Side-chain swaps in a minibinder against a Chitinophaga GIY-YIG domain-containing protein

Target, a GIY-YIG domain-containing protein from Chitinophaga, possibly a single domain of it: MKNNSTTHINERINWLNNHLLQALNSPTLLYNDVLTVKSDGLYIIFKEPDSSTREYLYVGQTSRKGKIRMRELASDFRSHTFNKKLLEQRFREIGMQIGVLSNKVKAEWIKSGIISEEDFRTHQRYVNSLIKTSLKFKFYEYKYTDILSLEHFATAVLHPFYND

Starting minibinder, 69 residues: SEEEREEDKREVIEYLEEAFAEFERREAAEERRLRRNGSPGEQRDNREEFRIMRQSLENFAEDMLEDFD

The predicted pose of the binder on its target:
């Protein structure tokens, strides 16, 4: 049976590509729109600085309803990796030395007086506001067990800035 | 609709209640462990870390519910 392994690989790639294209052709949502999604799925976070430019920032999936996951996204560095990465960048921009933000790092900063609890919350809310007001979303409803394969494929193709 | 909005709010509140319950279970477990195996300094550091994390969880809950105003 000639080329069965090659044909199988191509069929899987085409299947993943078809789903990714459907996700990318879905309606562009703002944060408040994405909160209404009631299903599992793939989401893609991006910005469009102008009409011809799209910058992909993050690809994720959720097995929790989109309305819970999207609220987690815009609430706290502990509740979503994208939030954490934006907050880490925010702290680096204001001169804080940080590798990976964690509860322990936060506690050390507060205990040592490097930052007050109030100032930390101000920066957290700044990041939350950016997510809620400045970013665009695709949400592709997808309930199959291979959603992680789709997520990894989308990450490989789109090279979003904040994915690992 | 107003009915969908109220249902969404109830779901978020339920999620938050579960998060606080899990936090309290983790806090109690770590306190017990350090009572058996921790120095007084480790116990003090643990209490301060959990105080800060509780404040963060309270702030998180406030932010999760903000959109229902």
């Amino acid at each position: 049976m000639k080329n069965n392994s090659t044909t199988h690989i191509n069929e899987r790639i085409n299947w993943l590509n078809n789903h990714l294209l459907q996700a990318l052709n879905s309606p562009t949502l703002l944060y408040n729109d994405v909160l209404t999604v009631k299903s599992d799925g793939l989401y893609i976070i991006f910005k469009e600085p102008d009409s011809s430019t799209r910058e992909y920032l993050y690809v994720g999936q959720t097995s929790r309803k989109g309305k819970i996951r999207m609220r987690e996204l815009a609430s706290d560095f502990r509740s979503h990796t994208f939030n954490k990465k934006l907050l880490e960048q925010r702290f680096r921009e204001i001169g804080m030395q940080i590798g990976v933000l964690s509860n322990k790092v936060k506690a050390e900063w507060i205990k040592s007086g490097i930052i007050s609890e109030e100032d930390f919350r101000t920066h957290q809310r700044y990041v939350n506001s950016l997510i809620k007001t400045s970013l665009k979303f695709k949400f592709y409803e997808y309930k199959y067990t291979d959603i992680l394969s789709l997520e990894h494929f989308a990450t490989a193709v789109l090279h979003p800035f904040y994915n690992d | 609709s107003e009915e969908e909005r109220e249902e969404d709010k109830r779901e978020v509140i339920e999620y938050l209640e579960e998060a606080f319950a899990e936090f309290e279970r983790r806090e109690a477990a770590e306190e017990r462990r350090l009572r058996r195996n921790g120095s007084p300094g480790e116990q003090r550091d643990n209490r301060e870390e959990f105080r800060i994390m509780r404040q963060s969880l309270e702030n998180f809950a406030e932010d999760m519910l903000e959109d229902f105003d």

The target site is mostly helical and rich in lysine and arginine. The binder's first helix lies near target Lys67, Ile68 and Glu72. Its second helix runs from target Asn103 and Lys111, past Ser75 and the adjoining loop, to Arg121, Arg125 and Lys132.

All structures and binding outcomes here are computed, not measured. Each mutant is built on and compared with the reference, the best design up to that point.

The first mutant, M64H, scores far below the reference. Met64, on the binder's second helix, rests against target Arg71, Glu72 and Ser75, whereas the histidine version cannot be placed reliably on the target. A rigid, polar ring probably fits this surface less well than a flexible, nonpolar chain.

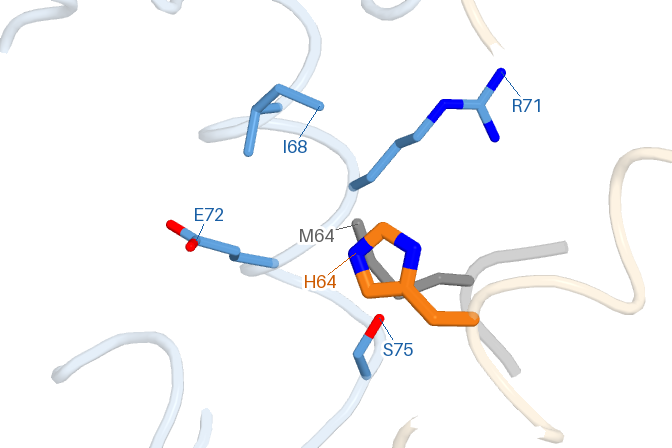
M64H with target Ile68, Arg71, Glu72 and Ser75, showing the old side chain in gray, the new one in orange and target residues in blue. Only one of the repeated predictions is pictured each time, with dashes for its possible hydrogen bonds; the text follows the consensus of the predictions, so the two can differ.

E48M, on the second helix, is predicted to be neutral. Methionine lies against target Lys111 as glutamate does, suggesting that this contact does not need a negative charge. A salt bridge also appears between binder Glu4 and target Lys38, but the swap is not kept.

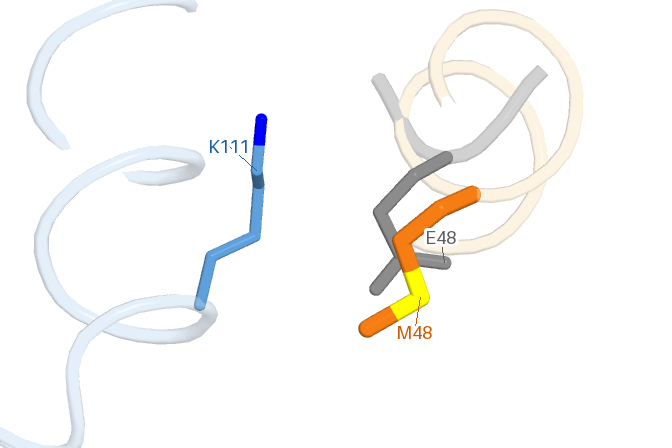
E48M beside target Lys111.

Q55Y leaves predicted affinity about level. Gln55, on the second helix, only grazes target Glu117. Tyrosine makes fuller contact there, while binder Asp67 loses its salt bridge to target Lys132, and the reference stands.

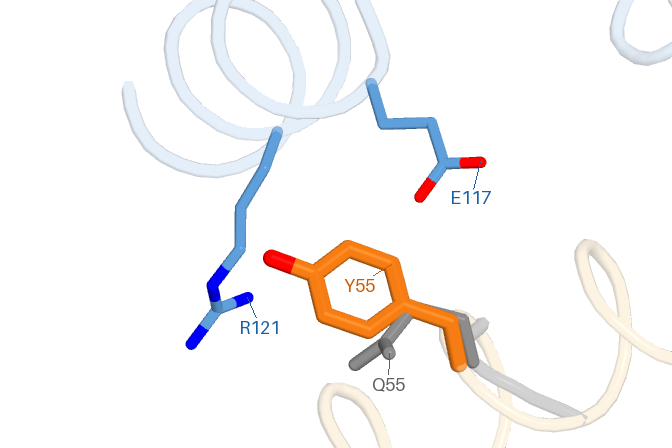
Q55Y with target Glu117 and Arg121.

With M53E, predicted affinity rises sharply. Met53, on the second helix, simply touches target Asn103, whereas glutamate accepts a hydrogen bond from it. That bond and an added negative charge near a basic surface may both contribute in this background. This mutant becomes the reference.

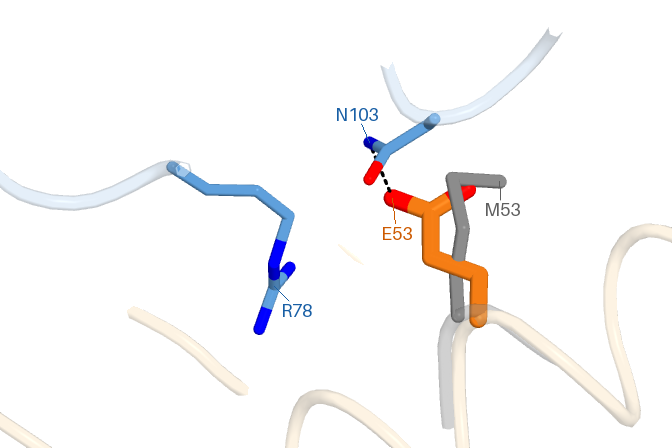
M53E with target Arg78 and Asn103.

F60Y is predicted to bind worse. Either ring at this second-helix position covers target Ser75, Asp76 and Ser79, but the mutant loses contacts from binder Asp63 to target Ser75, Met64 to target Glu72, and Glu66 to target Lys132. The extra hydroxyl may nudge this end of the helix out of place.

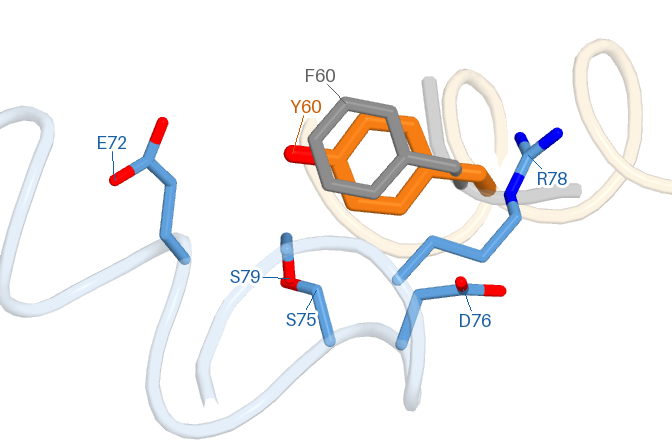
F60Y with target Glu72, Ser75, Asp76, Arg78 and Ser79.

Y15E is predicted to be strongly deleterious. Tyr15, on the first helix, leans on target Ile68 and hydrogen bonds to target Glu72. Glutamate still reaches Ile68 and gains a salt bridge to target Lys65, but the hydrogen bond goes, as do binder salt bridges to target Lys67 and Lys132. An acid is probably a poor substitute for a hydrogen-bond donor beside another acid.

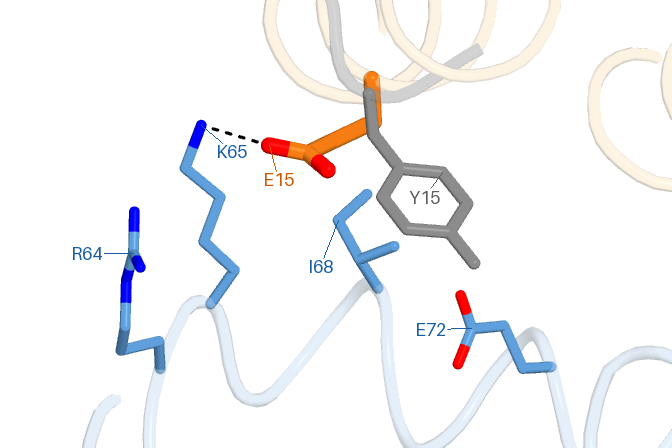
Y15E with target Arg64, Lys65, Ile68 and Glu72.

The double mutant E49M with N59R, both on the second helix, scores well below the reference. Met49 trades glutamate's salt bridges to target Lys104 and Lys111 for close contact with target Ala107, Glu108 and Lys111. Arg59 touches target Arg121 as asparagine does, but brings like charges together. The binder shifts, and its Tyr15 leaves target Ile68. Either swap could be responsible, since neither is tested alone.

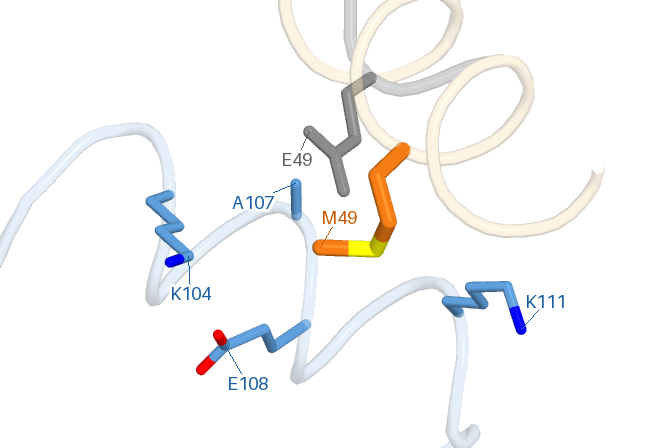
E49M with target Lys104, Ala107, Glu108 and Lys111.

Predicted affinity falls steeply with S56R. Ser56, on the second helix, hydrogen bonds to target Lys106. Arginine gives up that bond and extends along target Asp76, Phe77 and Arg78, pairing with Asp76 but approaching the positive charge of Arg78, as binder Arg26 now does too. The lost bond and the repulsion apparently outweigh the new salt bridge.

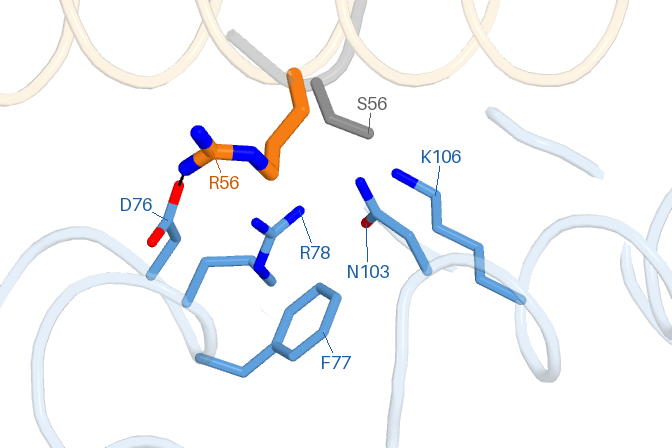
S56R with target Asp76, Phe77, Arg78, Asn103 and Lys106.

Q55K scores on a par with the reference and is not kept. Lysine, like glutamine, hardly reaches target Glu117, and no salt bridge forms between them. Together with the tyrosine result, this suggests that binder position 55 contributes little.

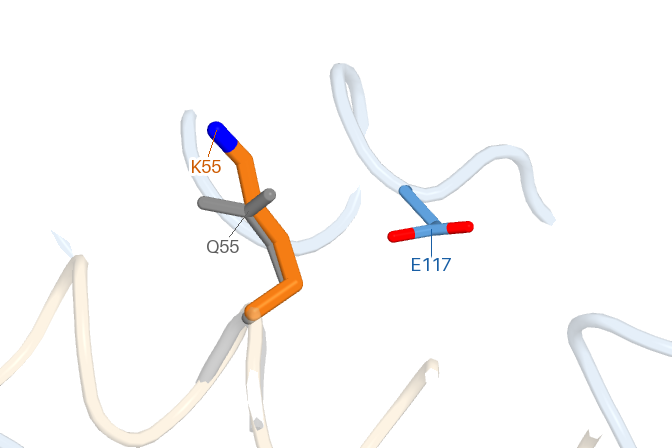
Q55K near target Glu117.

S56T combined with E58L, both on the second helix, is predicted to boost binding. Threonine keeps serine's hydrogen bond to target Lys106 and adds contact with target Arg78, plausibly through its extra methyl group. Binder position 58 has no lasting contact with the target before or after, although leucine might help stabilize the helix. The gain cannot be assigned to one swap, and both enter the new reference.

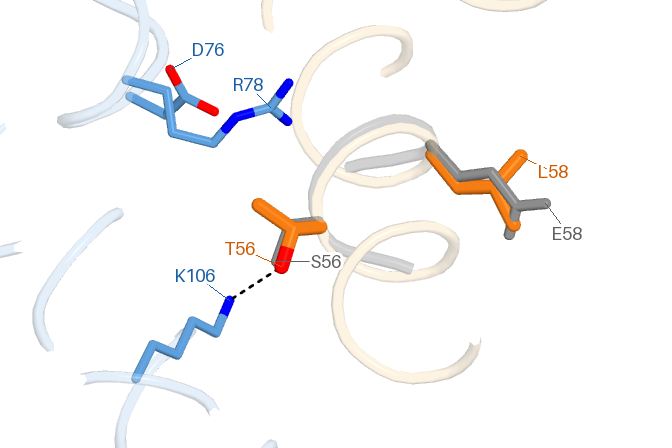
S56T and E58L with target Asp76, Arg78 and Lys106.

A19K, on the first helix, makes no appreciable difference to predicted binding. Neither alanine nor lysine engages the target consistently, which probably explains the tolerance. The reference is unchanged.

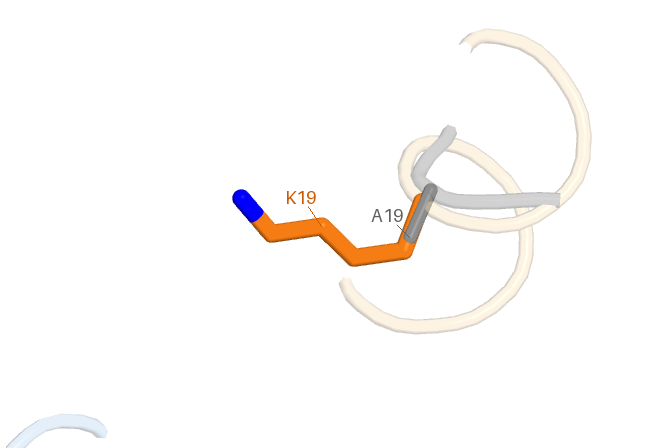
A19K, with no target residue close enough to be drawn.

Together, D8Q and R51N are predicted to diminish binding greatly. On the first helix, Gln8 still touches target Lys67 but cannot form aspartate's salt bridge. On the second, Asn51 loses arginine's salt bridge to target Glu117. Binder Thr56 also leaves target Arg78, which now pairs with binder Glu53. The lost charge pairs are a likely cause, though their separate shares are unknown.

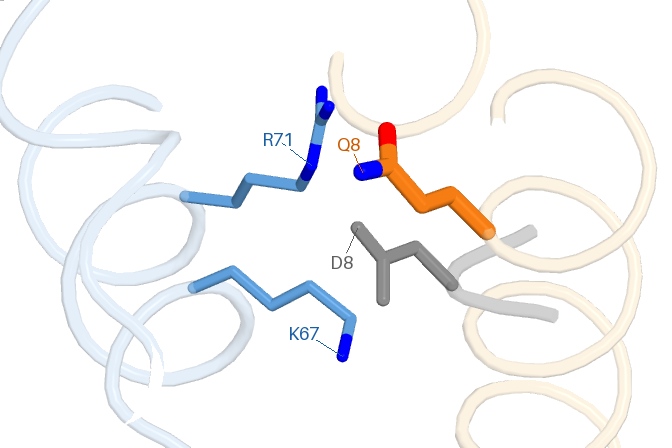
D8Q with target Lys67 and Arg71.

D63R is predicted to bind much worse. Asp63, on the second helix, forms salt bridges with target Arg121 and Arg125 and a hydrogen bond with target Asn128. Arginine loses these and sits close to the like charge of Arg125. It bonds instead to target Asp76 and the backbone of target Ser75, which seems insufficient to repay a charge reversal in so basic a patch.

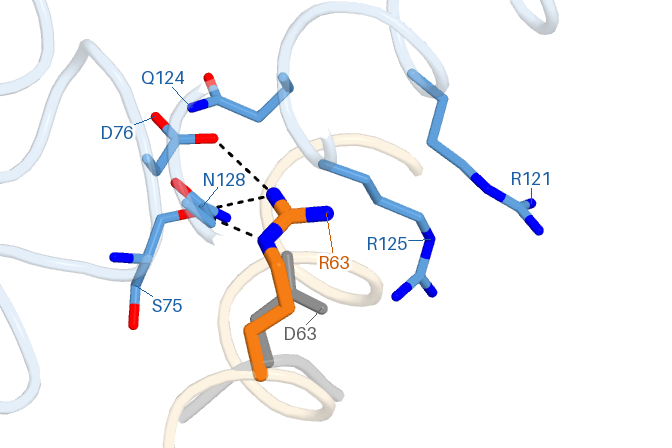
D63R with target Ser75, Asp76, Arg121, Gln124, Arg125 and Asn128.

E4Y scores below the reference. Glu4, near the start of the first helix, forms a salt bridge with target Lys38, which tyrosine only brushes. Even this peripheral charge pair appears to count.

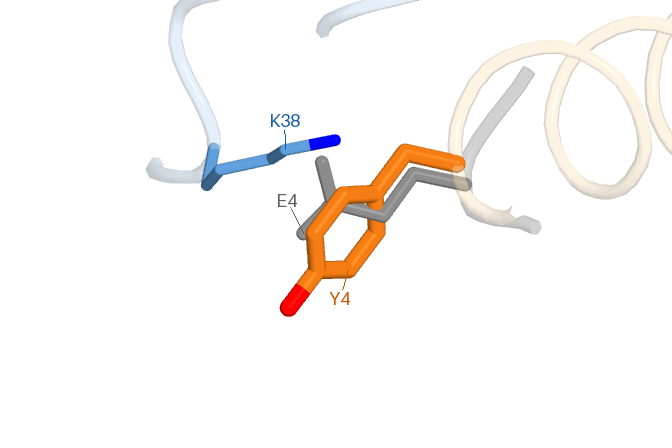
E4Y beside target Lys38.

The second-helix pair E48D and E53K is predicted to be highly deleterious. The shorter Asp48 no longer reaches target Lys111. Lys53 still touches target Asn103, but without glutamate's hydrogen bond and with a positive charge facing a basic surface. Binder contacts with target Lys38 and Ile68 also lapse. Lost reach, reversed charge or both may account for the result.

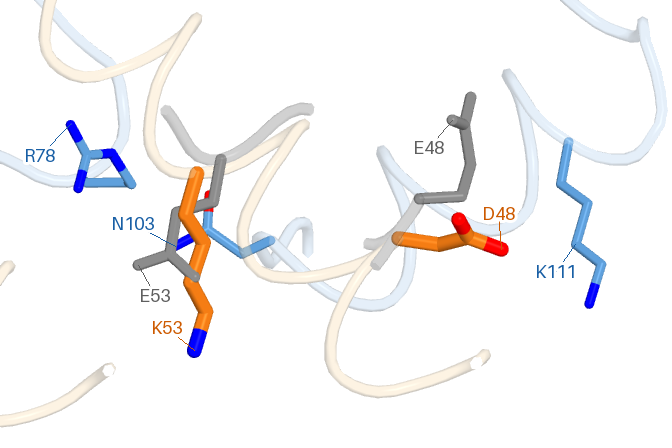
E53K and E48D with target Arg78, Asn103 and Lys111.

V12E causes a large fall in predicted affinity. Val12, on the first helix, makes a hydrophobic contact with target Ile68, and with glutamate the computation finds no dependable placement for the binder. Forcing a charge against a nonpolar side chain is the likely problem.

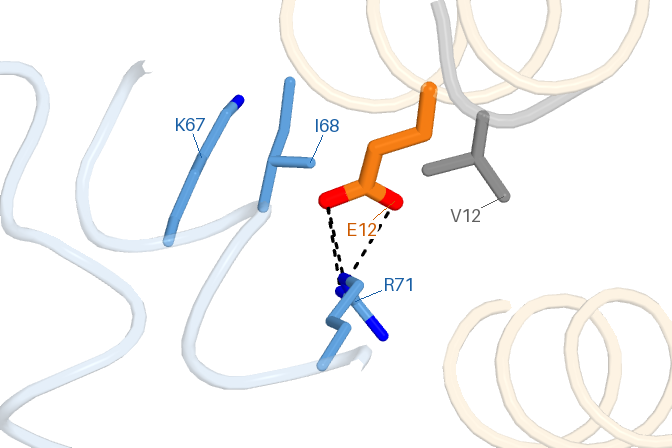
V12E with target Lys67, Ile68 and Arg71.

E53M with D69Q is predicted to be neutral, and neither is kept. Methionine returns to the second helix, touching target Asn103 without a hydrogen bond, and binder Glu49 loses its hold on target Lys111. The binder's terminal residue 69 stays clear of the target in either form. The contacts do not explain why undoing M53E costs so little here. Either D69Q compensates, or Glu53 matters less once Thr56 and Leu58 are present.

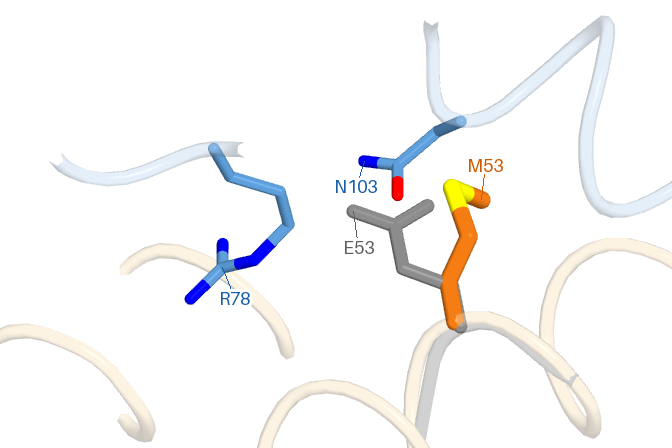
E53M with target Arg78 and Asn103.

The best design overall carries M53E, S56T and E58L. It scores far above the starting binder, and its interface is modelled with confidence.

Final sequence: SEEEREEDKREVIEYLEEAFAEFERREAAEERRLRRNGSPGEQRDNREEFRIERQTLLNFAEDMLEDFD

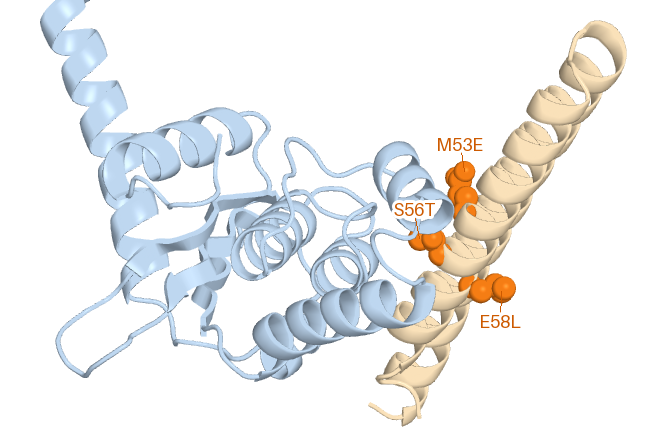
The final complex, with the target in pale blue, the binder in pale orange and the side chains that differ from the start as orange spheres.

The predictions favor a binder that meets this basic site with acids around a close-fitting, largely nonpolar center. That center is binder Val12 and Tyr15 against target Ile68, with Tyr15 also bonding to target Glu72, and binder Phe60 and Met64 around target Ser75. Binder Asp63 facing target Arg121 and Arg125, and Glu4 facing target Lys38, are the best-supported charge pairs. Binder Asp8, Glu49 and Arg51 also look worth keeping, although they are changed only alongside other swaps.

Binder position 56 appears to suit a small hydroxyl side chain that bonds to target Lys106. Glutamate is a good choice at position 53, though its advantage over methionine may depend on context. Positions 19 and 55 tolerate the swaps tried, and position 48 accepts methionine. The predictions argue against acids at binder positions 12 and 15, tyrosine at 60, histidine at 64, and new positive charges near the target's arginines, most clearly at 56 and 63.